Side chains at the interface between a nanobody and CutA

The surface that this nanobody covers on CutA, a divalent-cation tolerance protein from Magnetococcales, is formed by two helical stretches and the loops beside them. It mixes charged and polar side chains with methionine, leucine and proline. All structures and binding outcomes described here come from computed models of the complex, and none is measured.

The target sequence is: MAMILIWSTLPKEEMALQLGQQLVEEQLVACAHLLPAGRSVYRWQGALQQEVEWTLLLKTRESLYSQVERRLRELHPYEVPEIMATAVVQVWQGYLDWVQASAPEQSMENA

The starting nanobody sequence is: QVQLQESGGGLVQPGGSLRLSCAASGTTIRRNALGWYRQAPGKERELVASIGSGDGTIYAESVEGRFTISRDNVKNTLYLQMNSLKPEDTAMYYCRDWNRDSWGQGTQVTVSS

Predicted complex (target, then binder):
């Protein structure tokens, strides 16, 4: 039904690719697209920071958000990582079909 | 100053087991993203296993089910338990702390058929 984009930012290109590949292999996302390096500006511990970072763009179904978030929190190098979703308000049905086939709904694991 | 020291490598027969250790000093490894890499002669260094700040693990396909990464925050040590070793696992093994961008010196693992 609904498709979302999940955004996360990582400090190293290699790590972003490793995380993206892992999520695709686990079928939690249909695609992990790594954007070119950018500059992040933010305040940390009272000082203005400027860092080179990589944005990992994940394409998946809305129903998998919680599972993707949990895996990112487990795998991410940051204790408080950027993890947020944006809704896809319209998408061509052929692409949506592919996304849903590539990231099928999964039962929650007993814990 | 952050230092990582690997140990536990050696010569082992196929099917055998080894446990590598990476002792950290100058920093705690608690909640750090850490990993084991290996480099065989003539090949590029490759990820073997990693553990994230939330203790999630990633394994290279070639070692999944045979190797286990773990950490001991009390001993400030990262481990790699290697079971069912194969000749293709022969390599220099390195530990890495992603948060500090630091590497150990490496420990040699040789699996002789």

Residues are numbered sequentially along each chain, without an antibody numbering scheme. The nanobody's three binding loops, CDR1 to CDR3, all reach the target. In CDR1, R31 forms a salt bridge with target E79, and A33 rests on target P77. CDR2 hydrogen-bonds to the backbone of target E74, H76 and Y78. In CDR3, R96 and D101 pair with target E14 and K12, respectively. The binder's framework also takes part, with Y37 meeting target E14 and L47 meeting target Q18.

Each variant is made from the template, meaning the best design so far, and is compared with it. The starting nanobody is the first template.

Would D55->S be considered an affinity-maturing change? No, it sharply erodes predicted affinity. In the template, D55 of CDR2 only grazes target E74, yet the serine variant cannot be placed on the target with confidence. So slight a contact does not explain so large a loss.

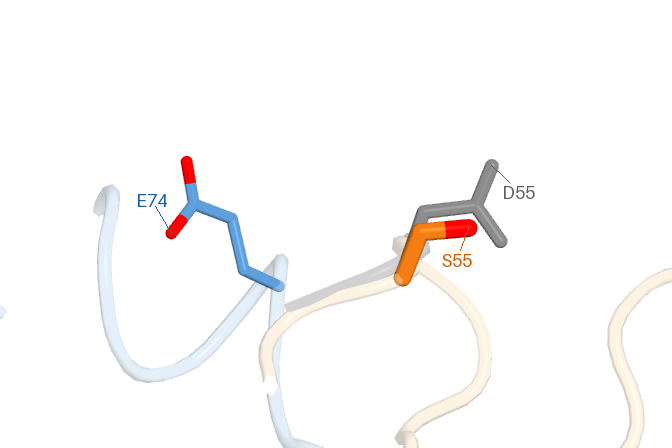
The D55->S substitution beside target E74, with the old side chain in gray, the new one in orange and the target in blue. In every panel, a dashed line is a polar contact in that particular model; the description keeps to bonds found in a majority of the models.

Does G56->E hurt the nanobody's binding? Yes, it hurts predicted binding badly. G56 of CDR2 shares a backbone hydrogen bond with target E74, and with glutamate there is no reliable model of the complex. Such a close approach between backbones may favor glycine, which needs little room and can adopt conformations that other residues resist.

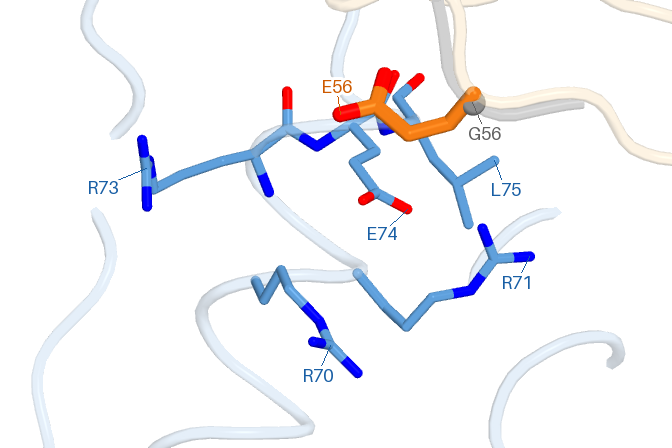
G56->E laid onto the template's pose, with target R70, R71, R73, E74 and L75.

For the D101->Y variant, in which direction does binding change, if at all? Downward: modelled binding deteriorates greatly. D101 of CDR3 forms a salt bridge with target K12, which a neutral aromatic ring cannot reproduce. Losing that charge pair is a plausible cause, although the variant's placement is too uncertain to show what the tyrosine does.

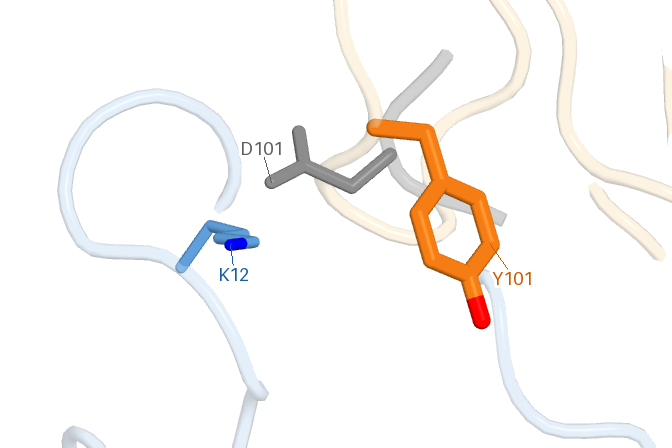
D101->Y laid onto the template's pose, beside target K12.

Does the S53->K variant hold on to the target more tightly? Seemingly not; its predicted grip loosens drastically. S53 of CDR2 pairs its backbone with that of target H76 and makes further hydrogen bonds to the backbone of target H76 and Y78. The lysine variant has no dependable bound arrangement, perhaps because a long side chain cannot fit where the short serine sits.

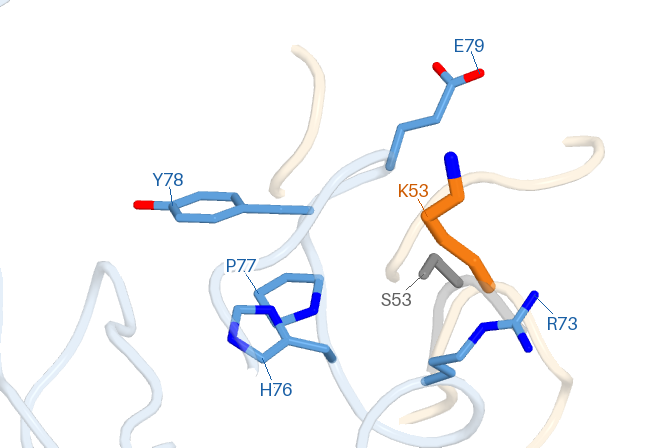
S53->K with target R73, H76, P77, Y78 and E79.

Suppose G56->D is introduced into the binder. What happens to its binding? It is predicted to weaken severely. The complex becomes uncertain, so the backbone hydrogen bond from position 56 to target E74 cannot be confirmed. Aspartate is shorter than glutamate but also fares poorly, suggesting that giving up glycine is costly, with repulsion from target E74 a possible extra burden.

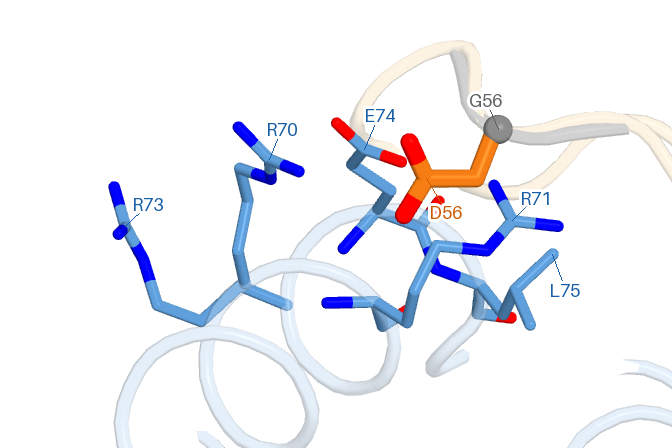
G56->D superimposed on the template's pose, near target R70, R71, R73, E74 and L75.

Would S53->F count as an affinity-maturing substitution? No, it erodes computed affinity, though less than lysine does. Phenylalanine puts a bulky ring in place of the hydroxyl next to the backbone of target H76 and Y78, and no trustworthy complex emerges. Since charged and uncharged replacements both lose, size may be the shared problem.

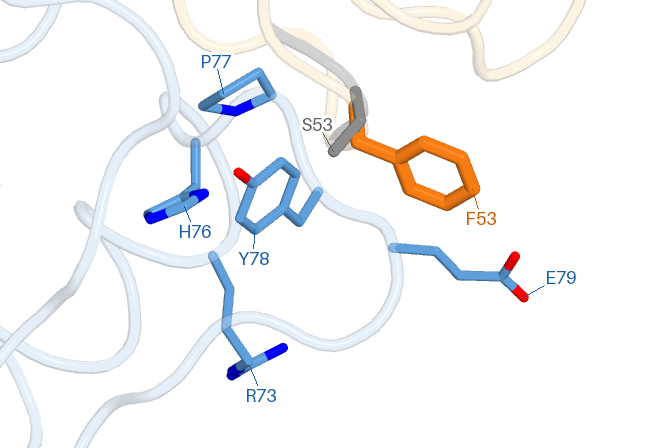
S53->F with target R73 and the stretch from H76 to E79.

Does G54->R hurt binding? Yes, the predicted damage is large. G54 supplies another of CDR2's backbone hydrogen bonds to target E74, whereas the arginine variant has no well-defined position on the target. The loop may need glycine's flexibility here to present its backbone.

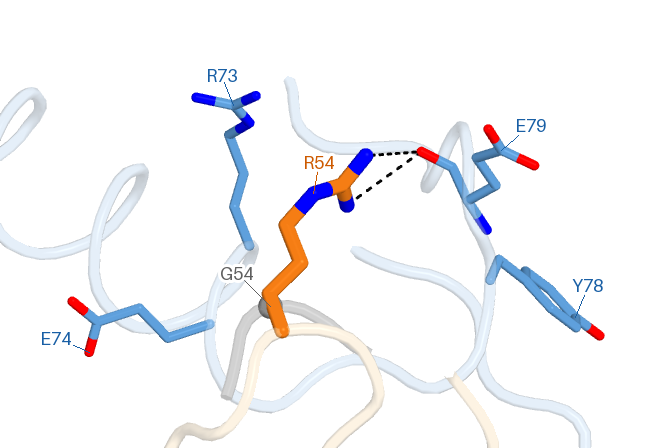
G54->R with target R73, E74, Y78 and E79.

Which way, if any, does binding move in the I58->Y variant? Downward: predicted binding falls steeply. I58 of CDR2 nestles against target Q22 and L75, spanning the two helices. With tyrosine, the model is too doubtful for contacts to be read. A long, flat side chain may suit this spot less well than a compact, branched one.

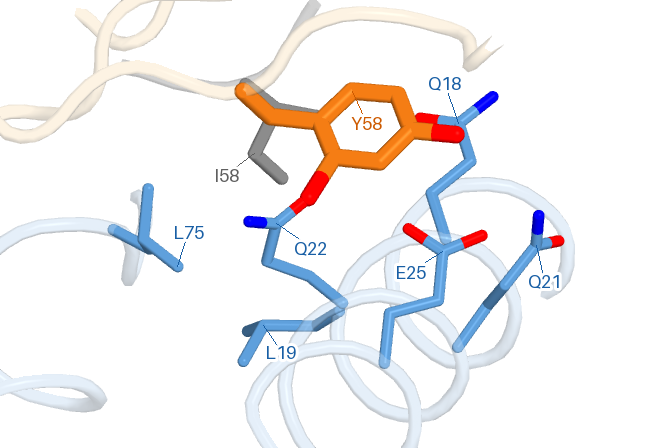
I58->Y with target Q18, L19, Q21, Q22, E25 and L75.

Does the I58->F variant grip the target more firmly? Seemingly not; its modelled hold is far looser. Isoleucine's contacts with target Q22 and L75 again give way to an uncertain complex. Phenylalanine lacks tyrosine's hydroxyl, so the difficulty probably lies in side-chain shape more than in polarity.

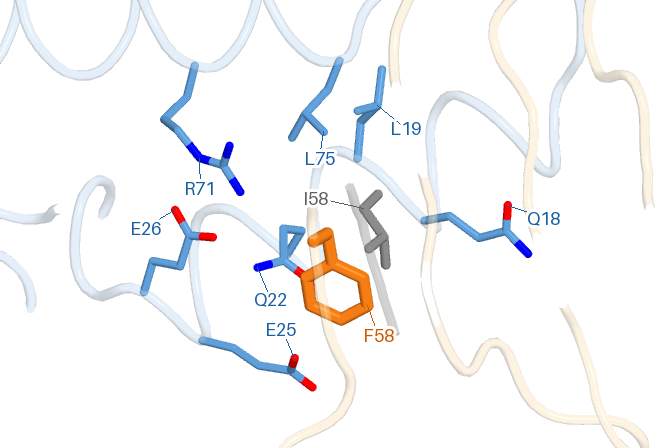
I58->F among target residues including Q18, L19, Q22, R71 and L75.

Suppose the binder receives A33->G. What happens to its binding? It is predicted to improve greatly, and this variant becomes the template. In CDR1, alanine rests against target P77, while glycine forms a backbone-to-backbone hydrogen bond with it. Removing the methyl group probably lets the two main chains approach more closely.

The effect spreads across the interface. Binder L47 gains contact with target E14 and M15, and binder S50 gains a hydrogen bond to target Q18, while binder W98 loses contact with target E14 and Q18. This suggests that the nanobody settles a little differently on the surface.

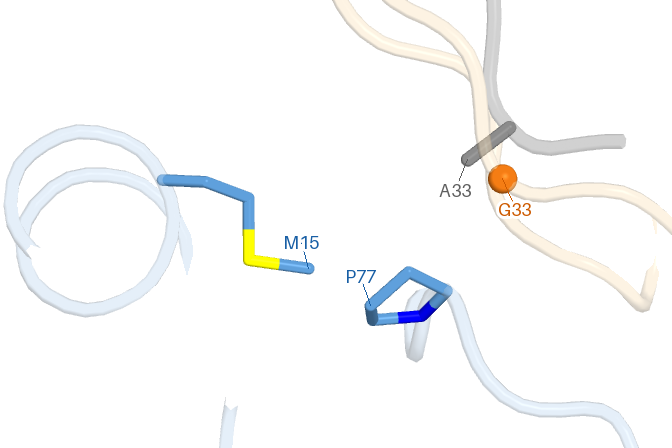
A33->G with target M15 and P77.

Would I58->L, added to the template carrying G33, mature affinity? No, it erodes predicted affinity heavily. Isoleucine in this template touches target Q18, L19, Q22 and L75, and leucine touches the same residues. The losses lie elsewhere: binder S50 gives up its hydrogen bond to target Q18, and target K12 loses both its contact with binder R96 and its salt bridge with binder D101. Moving a side-chain branch may shift the whole binder enough to disturb distant pairings.

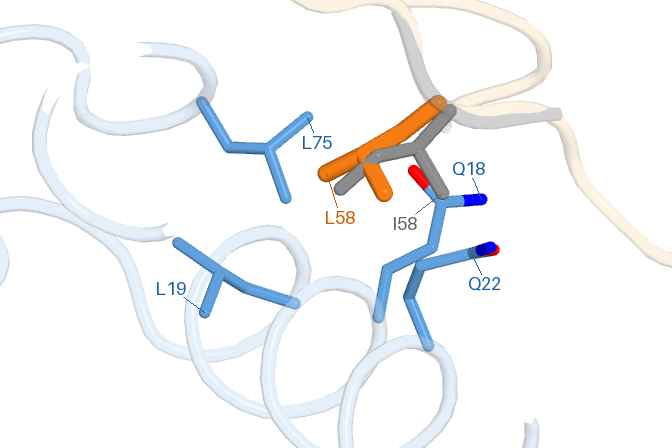
I58->L with target Q18, L19, Q22 and L75.

Does G54->S hurt the nanobody's binding? Yes, it hurts binding in the prediction. Glycine's backbone hydrogen bond to target E74 disappears, and serine merely brushes target R73 and E74. The neighboring binder residue, S53, also loses a hydrogen bond to the backbone of target H76. Even a small side chain appears to disturb this part of the loop.

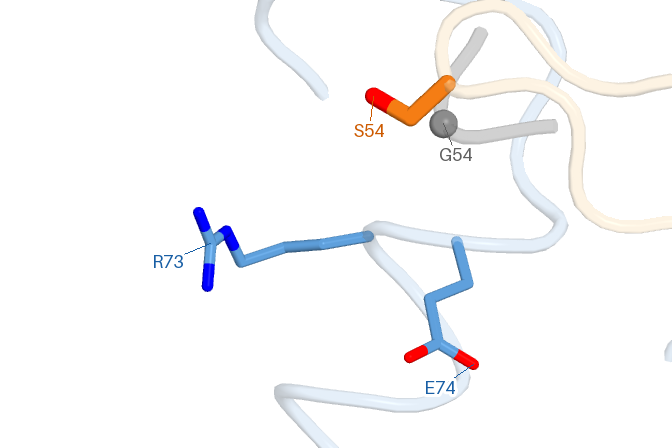
G54->S beside target R73 and E74.

For the S53->T variant, what is the direction of any change in binding? Downward: computed binding deteriorates sharply. Threonine keeps serine's hydrogen bonds to target H76 and Y78 and adds contact with target P77 and Y78, while binder R96 loses touch with target K12. These contacts do not readily explain the size of the drop. The extra methyl group may crowd the site, which would agree with the results for lysine and phenylalanine.

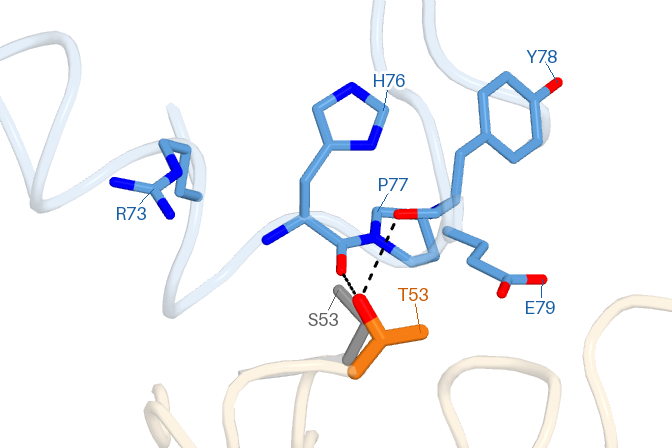
S53->T with target R73, H76, P77, Y78 and E79.

Does the G54->K variant hold the target more tightly? Seemingly not; its predicted grip loosens. The backbone hydrogen bond to target E74 is lost, and lysine lies against target R73, bringing two positive charges together. Repulsion may contribute, as it might with arginine, but neutral serine also loses, so the common cause is more likely the removal of glycine.

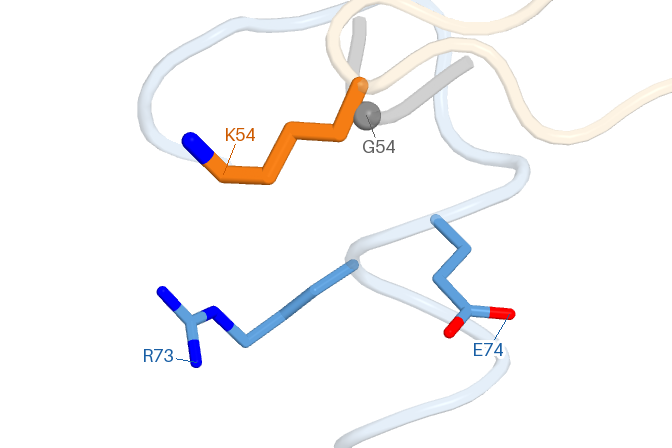
G54->K beside target R73 and E74.

Suppose W98->F is introduced. What happens to binding? It is expected to improve, and the variant, carrying both G33 and F98, becomes the template. In CDR3, phenylalanine keeps tryptophan's contacts with target K12, M15 and P77 and adds a hydrogen bond from its backbone to target K12. Nearby, binder N99 gains contact with target Y78, and the backbone of binder R100 also bonds to target K12. The smaller ring seems to cover the same patch while letting the loop draw closer.

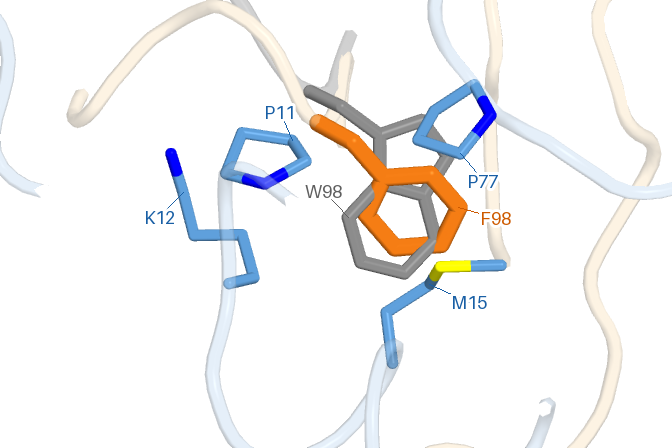
W98->F with target P11, K12, M15 and P77.

Would G56->A be an affinity-maturing change in this template? No, it erodes modelled affinity. Alanine retains the backbone hydrogen bond to target E74 and adds contact with target E74 and L75, so the contacts alone do not account for the decline. Taken with the glutamate and aspartate results, it suggests a preference for glycine that goes beyond avoiding negative charge.

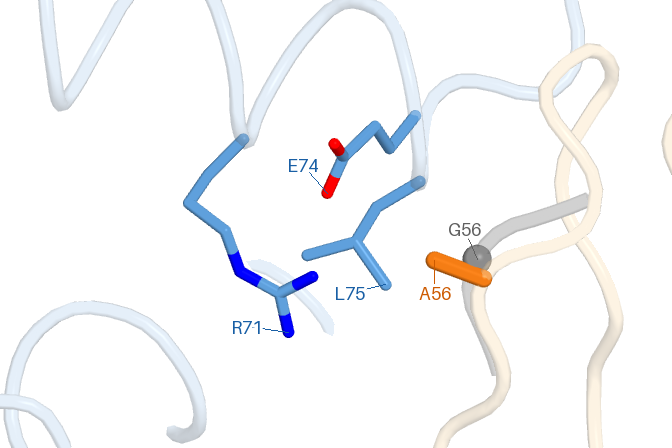
G56->A with target R71, E74 and L75.

Does S50->R hurt binding? Yes, predicted binding suffers greatly. S50 of CDR2 hydrogen-bonds to target Q18, and with arginine there the nanobody can no longer be positioned reliably. A long, charged side chain probably cannot be accommodated where serine makes this short polar link.

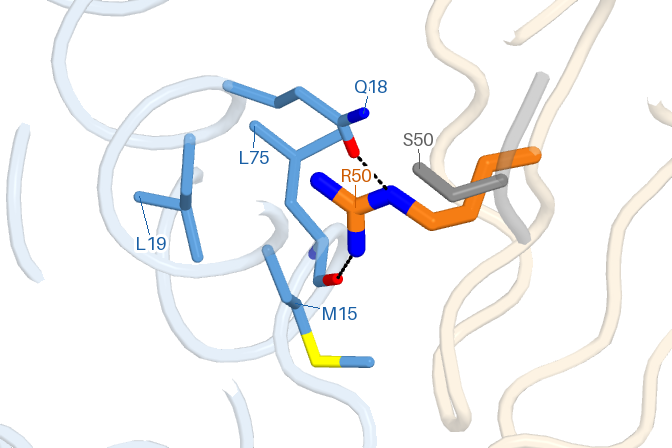
S50->R with target M15, Q18, L19 and L75.

The best design overall is A33->G + W98->F. It is predicted to bind far better than the starting nanobody, and its interface is modelled with confidence.

Its sequence is: QVQLQESGGGLVQPGGSLRLSCAASGTTIRRNGLGWYRQAPGKERELVASIGSGDGTIYAESVEGRFTISRDNVKNTLYLQMNSLKPEDTAMYYCRDFNRDSWGQGTQVTVSS

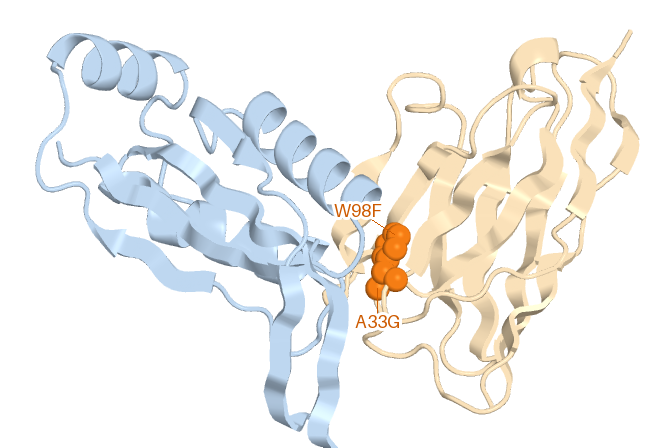
The whole final complex, with the target in pale blue, the binder in pale orange and the A33->G + W98->F substitutions as orange spheres.

On this face of CutA, the predictions favor a binder that brings its backbone close to the target stretch from E74 to P77. Binder G33 hydrogen-bonds to the backbone of target P77, binder S53 to that of target H76, and binder G54 and G56 to that of target E74. Glycine is preferred at positions 33, 54 and 56, and serine at 53. Every larger residue examined at these sites does worse, even when it adds contacts.

Over the helices and the neighboring loops, the predictions favor particular shapes. Binder position 58 is best served by isoleucine against target Q18, L19, Q22 and L75, and position 98 by phenylalanine against target K12, M15 and P77. Around these, the models favor a small polar S50 for target Q18 and an acidic D101 for target K12, and they prefer binder D55 to serine for reasons the contacts leave unclear. Binder Y37, L47 and R96 all engage target E14, and binder R31 touches target E79, but no variant tests these positions.

The substitutions to avoid, according to the predictions, are those that add bulk to the small residues of CDR2, put an aromatic ring or leucine at position 58, or remove the negative charge facing target K12. Both predicted gains come from making a side chain smaller, and both are accompanied by new hydrogen bonds from the binder's backbone.